An antibody Fv against a DUF7673 protein

The starting design is an antibody Fv that sits across helices and neighbouring loops of its target, a DUF7673 domain-containing protein from Pseudomonadota. All structures and binding outcomes here are computed, not measured.

Target: MNTAALIQLWNVTQIHQGTSGARAAAGVLLGLYNGSRFPFDLTDLRVLDDSNLEAAMEVMRCDASRCQMEVHAWLNRLTGRHDFGQRFEHLAHEWRRKGKCKREYLDPLSPAHITIAAAAPDDAGDAA

Starting design: VH: QITLKESGPTLVKPTQTLTLTCTVSGFSLRPFPVHWIRQPPGKALEWLGVIWANGVTDYNAAFMSRLTITKDNSKNQVVLTMNNMDPVDTATYYCARPAKGQLPFPYWGQGTLVTVSS VL: DIQMTQSPSSLSASVGDRVTITCKASQDIYILLAWYQQKPGKAPKLLIYDRSKRATGVPDRFSGSGYGTDFTFTISSLQPEDIATYFCQQFVNDEYTFGQGTKLEIK

A model of the two together, with the target as the first chain:
């Protein structure tokens, strides 16, 4: 998995909640997480800027051709947390449909939103 | 009963091409990646490369000019080919695979020692 | 290229002792670290993955901790069958780099 691309795509969903870009990024991640429950409209890729589109395409390429584990399992590893399955269910609830998730997956998160610092920041990839 | 087994020549002359076969049993090869890793005597393990379920390959940059990994899903075999062998390539060669949720290498073959000498 | 450096290179301890081996990464590897046991003439055996999770069938005396660049592997009470060489390994961005190993002997 391209970890920098995955981190970038995840952070878009957390920083800019309610924007069309965050909705499209969430759509990609949810489609990879569970395509049956969360089908993705490919035309939603058109709302991503070039940087976020490149990140989305790279995550999809790695998942399709080099799949080792689920995207939420990667994010658990990148943070040392265990709650990214629940965070994906919250993302689906906030973004699409309140009735698709079991109540136990919607227990409050701490923190409610989380961003992931980049591993090796440069002049184009500031952490935070 | 998940088993991987490396087979091939144990002695190779310098400049020759090494061909090793990893034969798997107890599982279907098709959905799993298989990696090649070597260990020179008394030295650290070195990752060589991987063939993914869909046949895409990735190689360690240090070896990529000499290295080819292929597979035959119907025979449950993964083949390592390494050109222009040198005495420094003397090592035990392993194939390995991940398990679902356990990365990177819960399953290893027993390895095969390949000696490169004149 | 991510380098993994283990300390110590060799270690001698008594049965029942607490054993600690450290591994340092040259770059942030988050928790993408595994620990292996290798006995002479045998393939490596995965003990710890994701920094701290024990592989199937691995006894509770084996544990791991750390985050980022500094990692620790611990045997809480050394057993005679634990004589082996131990390796750390990282796999950030599908790059697989192993530590040089720590040879563990029993007094």
């Amino acid at each position: 998995m391209n970890t920098a691309a995955l981190i970038q795509l995840w952070n878009v969903t957390q920083i800019h909640q309610g924007t069309s870009g965050a909705r499209a990024a969430a759509g990609v991640l949810l489609g990879l997480y569970n395509g049956s429950r969360f089908p993705f409209d490919l035309t939603d890729l058109r709302v991503l800027d070039d940087s976020n589109l490149e990140a989305a395409m790279e995550v999809m390429r790695c998942d399709a051709s080099r799949c080792q584990m689920e995207v939420h399992a990667w994010l658990n590893r990148l943070t040392g947390r265990h709650d990214f399955g629940q965070r994906f269910e919250h993302l689906a609830h906030e973004w699409r449909r309140k009735g698709k998730c079991k109540r136990e997956y919607l227990d409050p998160l701490s923190p409610a939103h989380i961003t992931i610092a980049a591993a090796a920041p440069d002049d184009a990839g500031d952490a935070a | 009963q998940i088993t991987l087994k490396e087979s091939g020549p144990t002695l190779v002359k310098p400049t020759q091409t090494l061909t090793l076969t990893c034969t798997v049993s107890g599982f279907s090869l098709r959905p799993f990646p298989v990696h090649w890793i070597r260990q020179p005597p008394g030295k650290a393990l070195e990752w060589l490369g991987v063939i993914w379920a869909n046949g895409v390959t990735d190689y360690n940059a240090a070896f990529m000019s000499r290295l080819t990994i292929t597979k035959d899903n119907s025979k449950n075999q993964v083949v390592l080919t390494m050109n222009n062998m040198d005495p420094v390539d003397t090592a035990t060669y392993y194939c390995a695979r991940p398990a679902k949720g356990q990365l990177p290498f819960p399953y290893w073959g027993q390895g095969t020692l390949v000696t490169v000498s004149s | 290229d991510i380098q993994m450096t283990q300390s110590p290179s060799s270690l001698s301890a008594s049965v029942g002792d607490r054993v600690t081996i450290t591994c340092k990464a040259s770059q942030d590897i988050y928790i993408l670290l595994a620990w292996y046991q290798q006995k002479p003439g045998k393939a490596p055996k995965l003990l710890i993955y994701d920094r701290s999770k024990r592989a199937t069938g691995v006894p509770d005396r084996f544990s791991g901790s750390g985050y980022g660049t500094d990692f620790t592997f611990t045997i809480s009470s050394l057993q005679p069958e634990d004589i082996a060489t131990y390796f750390c390994q990282q796999f950030v961005n599908d790059e697989y780099t192993f530590g040089q190993g720590t040879k563990l002997e029993i007094k």

Binder residues are marked HC (heavy chain) or LC (light chain), and unmarked residues are the target's. Numbering runs sequentially along each chain, without an antibody scheme.

HC W52 lies against R66 and Q68, HC D58 forms a salt bridge with R66, and HC L103 meets Q68 and M69. LC Y30 covers I7 and L78, while LC I31, LC L32 and LC D50 gather around R77. LC N93 and LC D94 hydrogen-bond to the target's N-terminal segment.

The HC G101E form of the binder is predicted to grip the target more tightly. This CDR-H3 position only grazes R77 as either glycine or glutamate. An acid near an arginine may help electrostatically, but the contacts don't explain the gain. This mutant becomes the current lead.

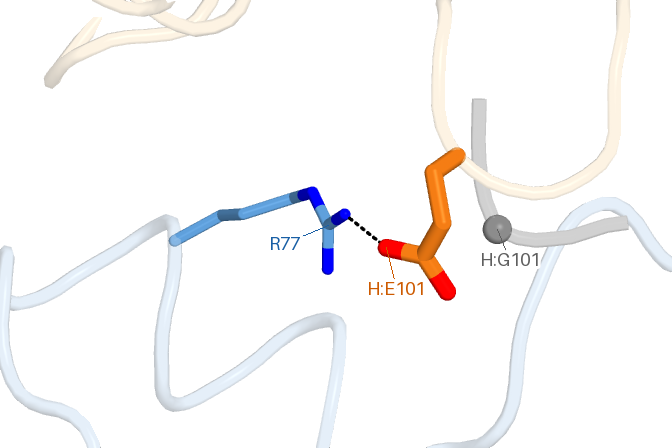
HC G101E beside target R77, with the old side chain gray, the new one orange and the target's residues blue. Each close-up shows one of several predicted models, with close polar atoms joined by dashes; a bond that most other predictions lack is treated as absent in the text.

The way I see the prediction, HC L103P is a large loss for binding. The leucine only brushes Q68 and M69 in the current lead, yet with proline the binder can't be placed reliably. Proline may restrict the shape of CDR-H3, but there are no trustworthy contacts to check that against.

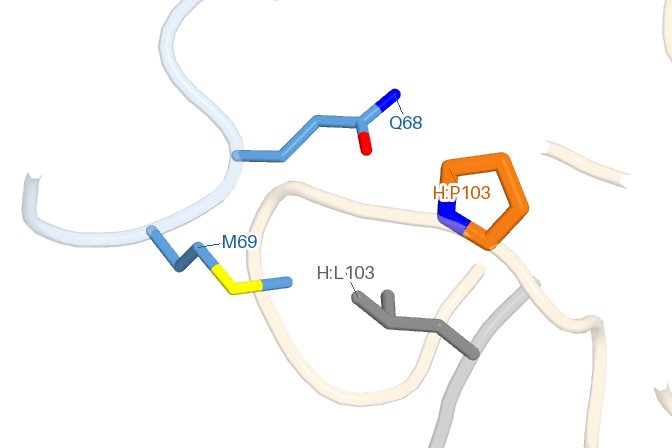
HC L103P laid onto the earlier design's pose, with target Q68 and M69.

The CDR-H3 pair HC L103P and HC P104E leaves predicted binding about as it is. The pose shifts, HC P103 settles against M69 and W74, and HC E104 forms a salt bridge with R77 where the old proline had no lasting contact. LC L32 trades W74 for L78, and LC Y67 loses its hydrogen bond to the L78 backbone. The glutamate evidently offsets the cost of HC L103P, plausibly through that bridge, but neither mutation is adopted here.

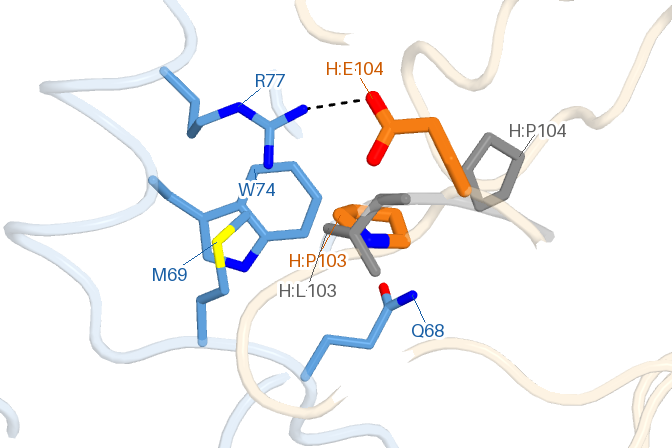
HC L103P and HC P104E with target Q68, M69, W74 and R77, the old binder laid onto the new pose.

In silico, affinity with LC Y30R and LC N93D falls far below the current lead's. The tyrosine lies against I7, L78 and A119. Of that packing, arginine keeps only L78, though it hydrogen-bonds to the L78 and A117 backbones. LC D93 preserves the asparagine's bonds to T3, so I suspect the lost hydrophobic cover, although the new charges could also matter.

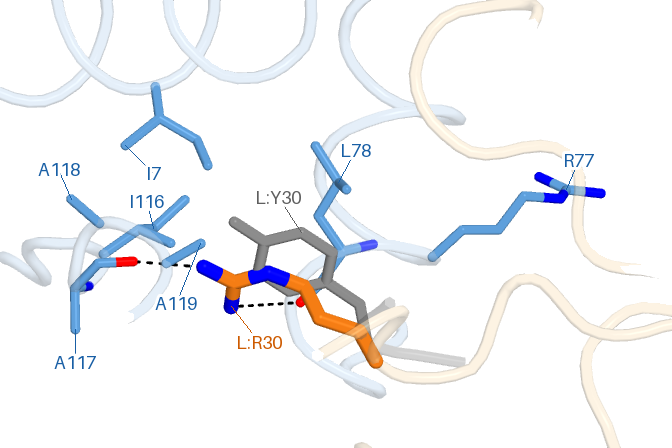
LC Y30R among target I7, L78 and I116 through A119.

HC D58E: a far worse binder, by prediction. The CDR-H2 aspartate pairs with R66, and with glutamate no dependable complex emerges. Since the charge is unchanged, I infer that this site is particular about side-chain length.

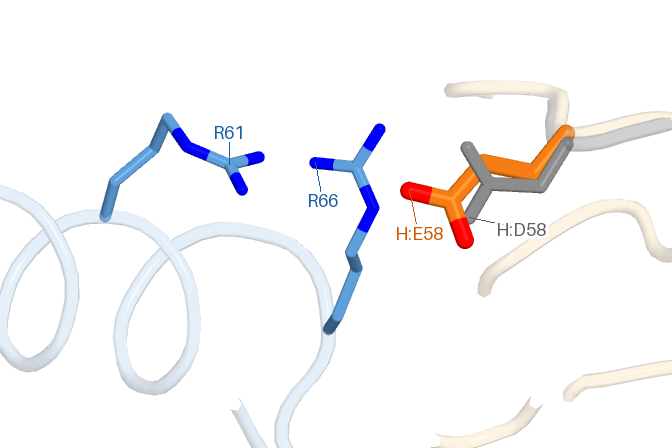
HC D58E laid onto the earlier design's pose, with target R61 and R66.

The mutant carrying HC L103P and LC L32T is expected to grip less tightly. The CDR-L1 leucine rests on W74 and R77, whereas threonine meets L78 in a shifted pose. HC P103 hydrogen-bonds through its backbone to R77 and LC D28 moves from A119 to A118, but LC Y30 loses its packing against A119 and LC Y67 its bond to L78. The setback is milder than with HC L103P alone, so the proline's cost seems to depend on its surroundings.

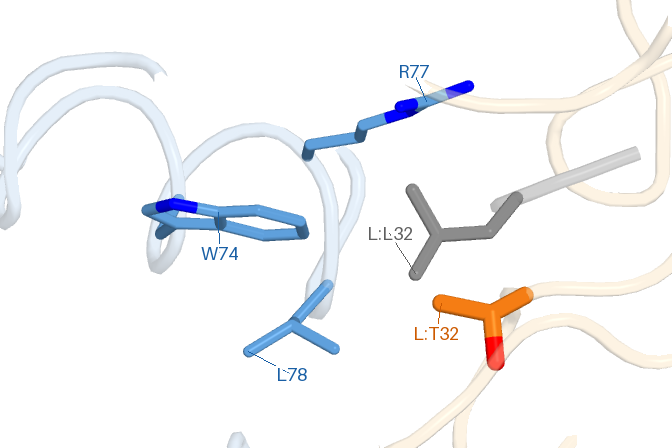
LC L32T with target W74, R77 and L78.

As I read the model, LC V92F with LC D94N is a gain for binding. Valine hardly reaches T3, but phenylalanine lies across T3, A4, I7 and L78. LC N94 keeps the hydrogen bond to the M1 backbone and also rests against that residue. As the pose shifts, HC E101 and HC L103 engage R77 and LC Y30 reaches I116, while LC L32 leaves W74 and LC Y67 loses its bond to L78. An aromatic ring covering a largely nonpolar patch is my likeliest explanation, though neither mutation is tested alone. Both join the current lead.

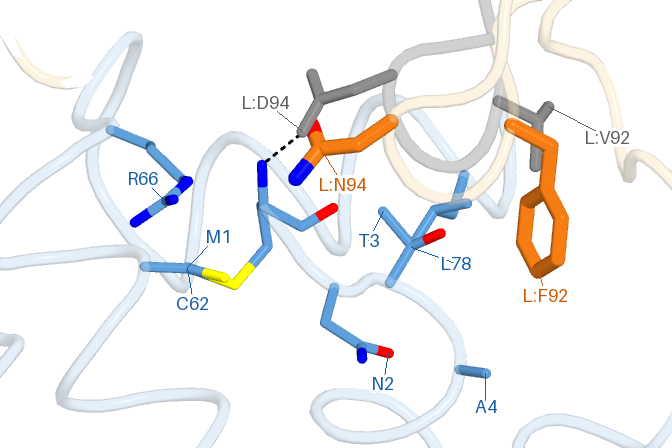
LC V92F and LC D94N with target M1 through A4 and L78.

The CDR-L3 mutation LC Y96W leaves modelled binding essentially unchanged. The tyrosine by now only skims Q68, and tryptophan finds no consistent partner. A salt bridge that HC E101 makes with R77 in the current lead also disappears, at no evident net cost. The tyrosine stays.

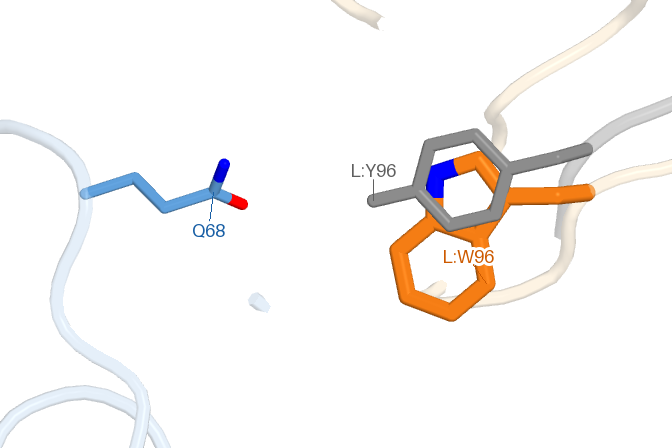
LC Y96W beside target Q68.

In silico, affinity declines when the current lead takes LC Y30F and LC N93S. Phenylalanine still covers I7, L78 and I116, but the hydrogen bond to the A117 backbone is gone. Serine gives up the asparagine's contact with N2 and its bonds to T3 and A4. The LC F92 backbone picks up T3, while LC N94 loses its bond to M1 and HC E101 its bridge to R77. The thinner polar network probably explains the decline, though I can't apportion it between the mutations.

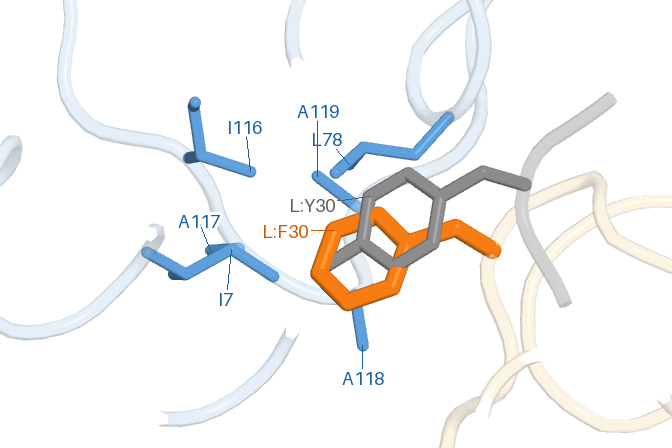
LC Y30F among target I7, L78, I116 and A117.

LC L32F: a much worse predicted binder. The leucine is tucked against R77 and L78, and the mutant has no convincing docked arrangement. My guess is that a rigid ring is too bulky for that space.

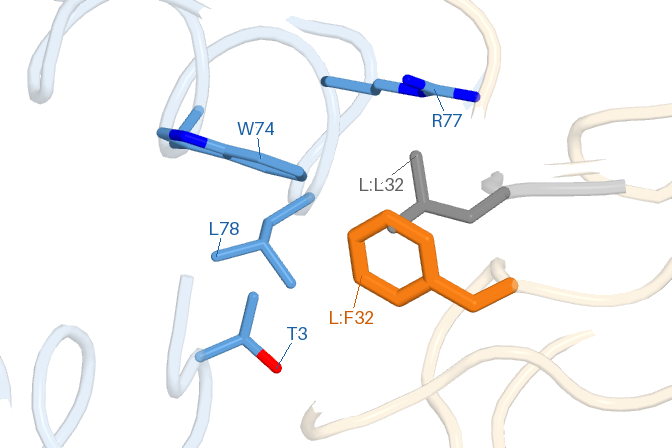
LC L32F with target T3, W74, R77 and L78.

The HC D58W form is computed to grip the target far less tightly. Tryptophan removes the charge that pairs with R66, and the binder's placement becomes uncertain. Taken with the glutamate result, this suggests a need for a side chain that is short and probably acidic too.

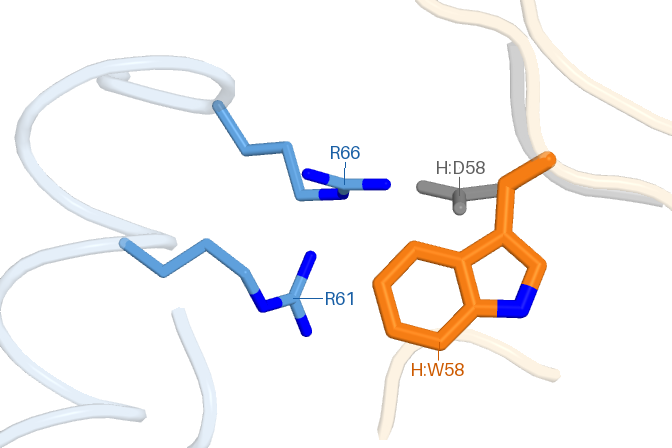
HC D58W laid onto the earlier design's pose, with target R61 and R66.

The way I see it, HC P104E with LC I31L is a predicted gain for binding. Glutamate again replaces an unengaged proline and bridges to R77, while HC E101 lets go of that arginine. LC I31 touches R77 and L78, whereas the leucine sits over L78 and T79. HC L103 also gains M69 and W74. The pair may give R77 a better-placed partner while extending the packing along the helix, but their shares can't be separated. Both are carried forward.

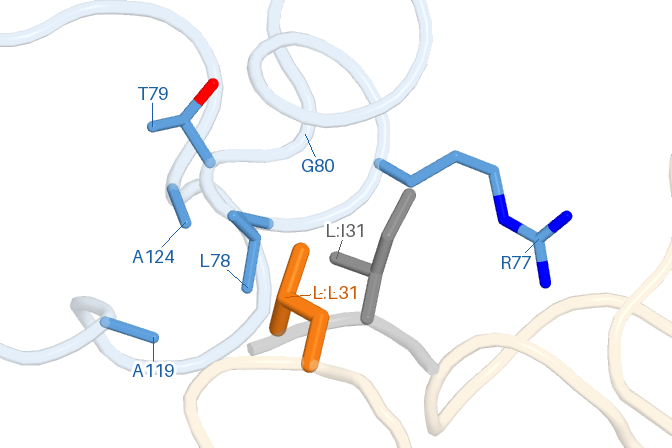
LC I31L with target R77, L78, T79 and G80.

The reversion LC L31I, together with LC Y96G, sharply weakens predicted binding. Isoleucine retreats from L78 and T79 to R77, and glycine removes a ring that only lightly contacts Q68. LC N93 loses its hydrogen bonds with T3, although the LC F92 backbone bonds there instead. Since tryptophan is tolerated in place of LC Y96, bulk there may brace CDR-L3, but the reversion could contribute as well.

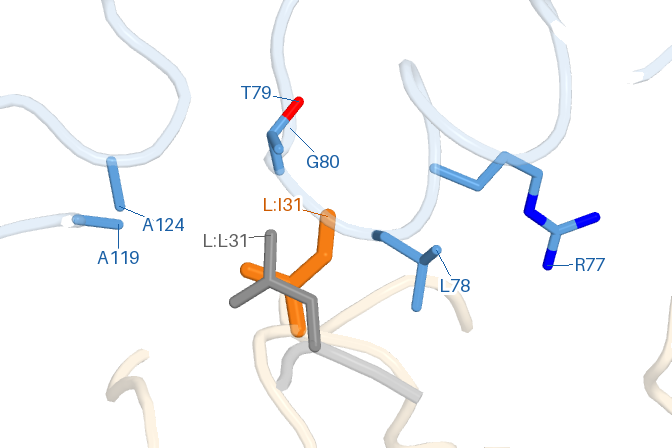
LC L31I with target R77, L78, T79 and G80.

In silico, the mutant with LC L32E and LC R51K has far lower affinity than the current lead. Glutamate keeps the leucine's contacts with R77 and L78 and adds a salt bridge to R77. Lysine exchanges the arginine's faint contact with A120 through D123 for an equally faint one with A124. LC Y30 loses A118, and hydrogen bonding from LC N93 to T3 and from LC N94 to M1 suffers. With LC D50 and HC E104 already beside R77, another acid may cost more to bury than it returns, though the lysine may share the blame.

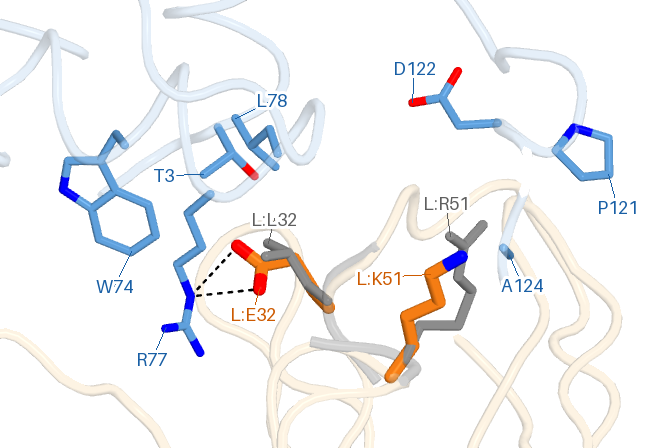
LC L32E and LC R51K with target R77, L78, P121, D122 and A124.

The best design overall carries HC G101E, HC P104E, LC I31L, LC V92F and LC D94N. It is predicted to bind far better than the start, and its interface is modelled with confidence.

Final design: VH: QITLKESGPTLVKPTQTLTLTCTVSGFSLRPFPVHWIRQPPGKALEWLGVIWANGVTDYNAAFMSRLTITKDNSKNQVVLTMNNMDPVDTATYYCARPAKEQLEFPYWGQGTLVTVSS VL: DIQMTQSPSSLSASVGDRVTITCKASQDIYLLLAWYQQKPGKAPKLLIYDRSKRATGVPDRFSGSGYGTDFTFTISSLQPEDIATYFCQQFFNNEYTFGQGTKLEIK

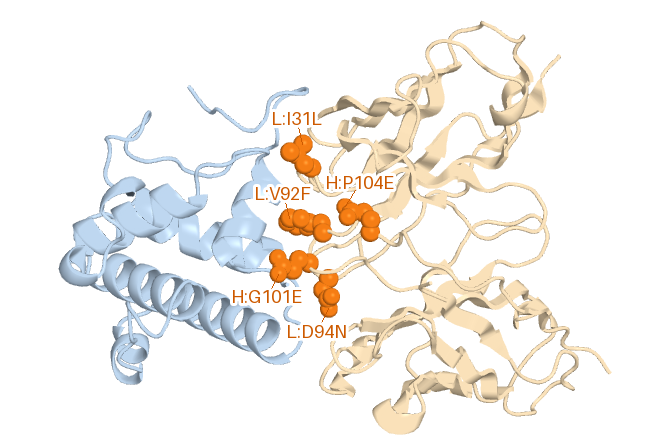
The whole final complex, with the target pale blue, the binder pale orange and the side chains that differ from the start as orange spheres.

Against this target, the predictions favor well-placed acids facing its arginines: aspartate at HC 58 for R66, and aspartate at LC 50 with glutamate at HC 104 for R77. Glutamate at HC 101 is also favored, for reasons the contacts leave unclear. The nonpolar surface around I7 and L78 suits tyrosine at LC 30 and phenylalanine at LC 92, while leucines at LC 31, LC 32 and HC 103 cover the helix from W74 to T79. Asparagines at LC 93 and LC 94 hold the target's N-terminus through hydrogen bonds. Several of these preferences rest on paired mutations, and LC D50, like HC W52 against R66 and Q68, is never varied.

The predictions disfavor larger side chains at HC 58, phenylalanine at LC 32 and proline on its own at HC 103. On the weaker evidence of pairs, they also argue against arginine at LC 30, polar residues at LC 32, replacing LC N93 and stripping the ring from LC 96. An added salt bridge does not guarantee a predicted gain, so check what happens to the packing and hydrogen bonds around it.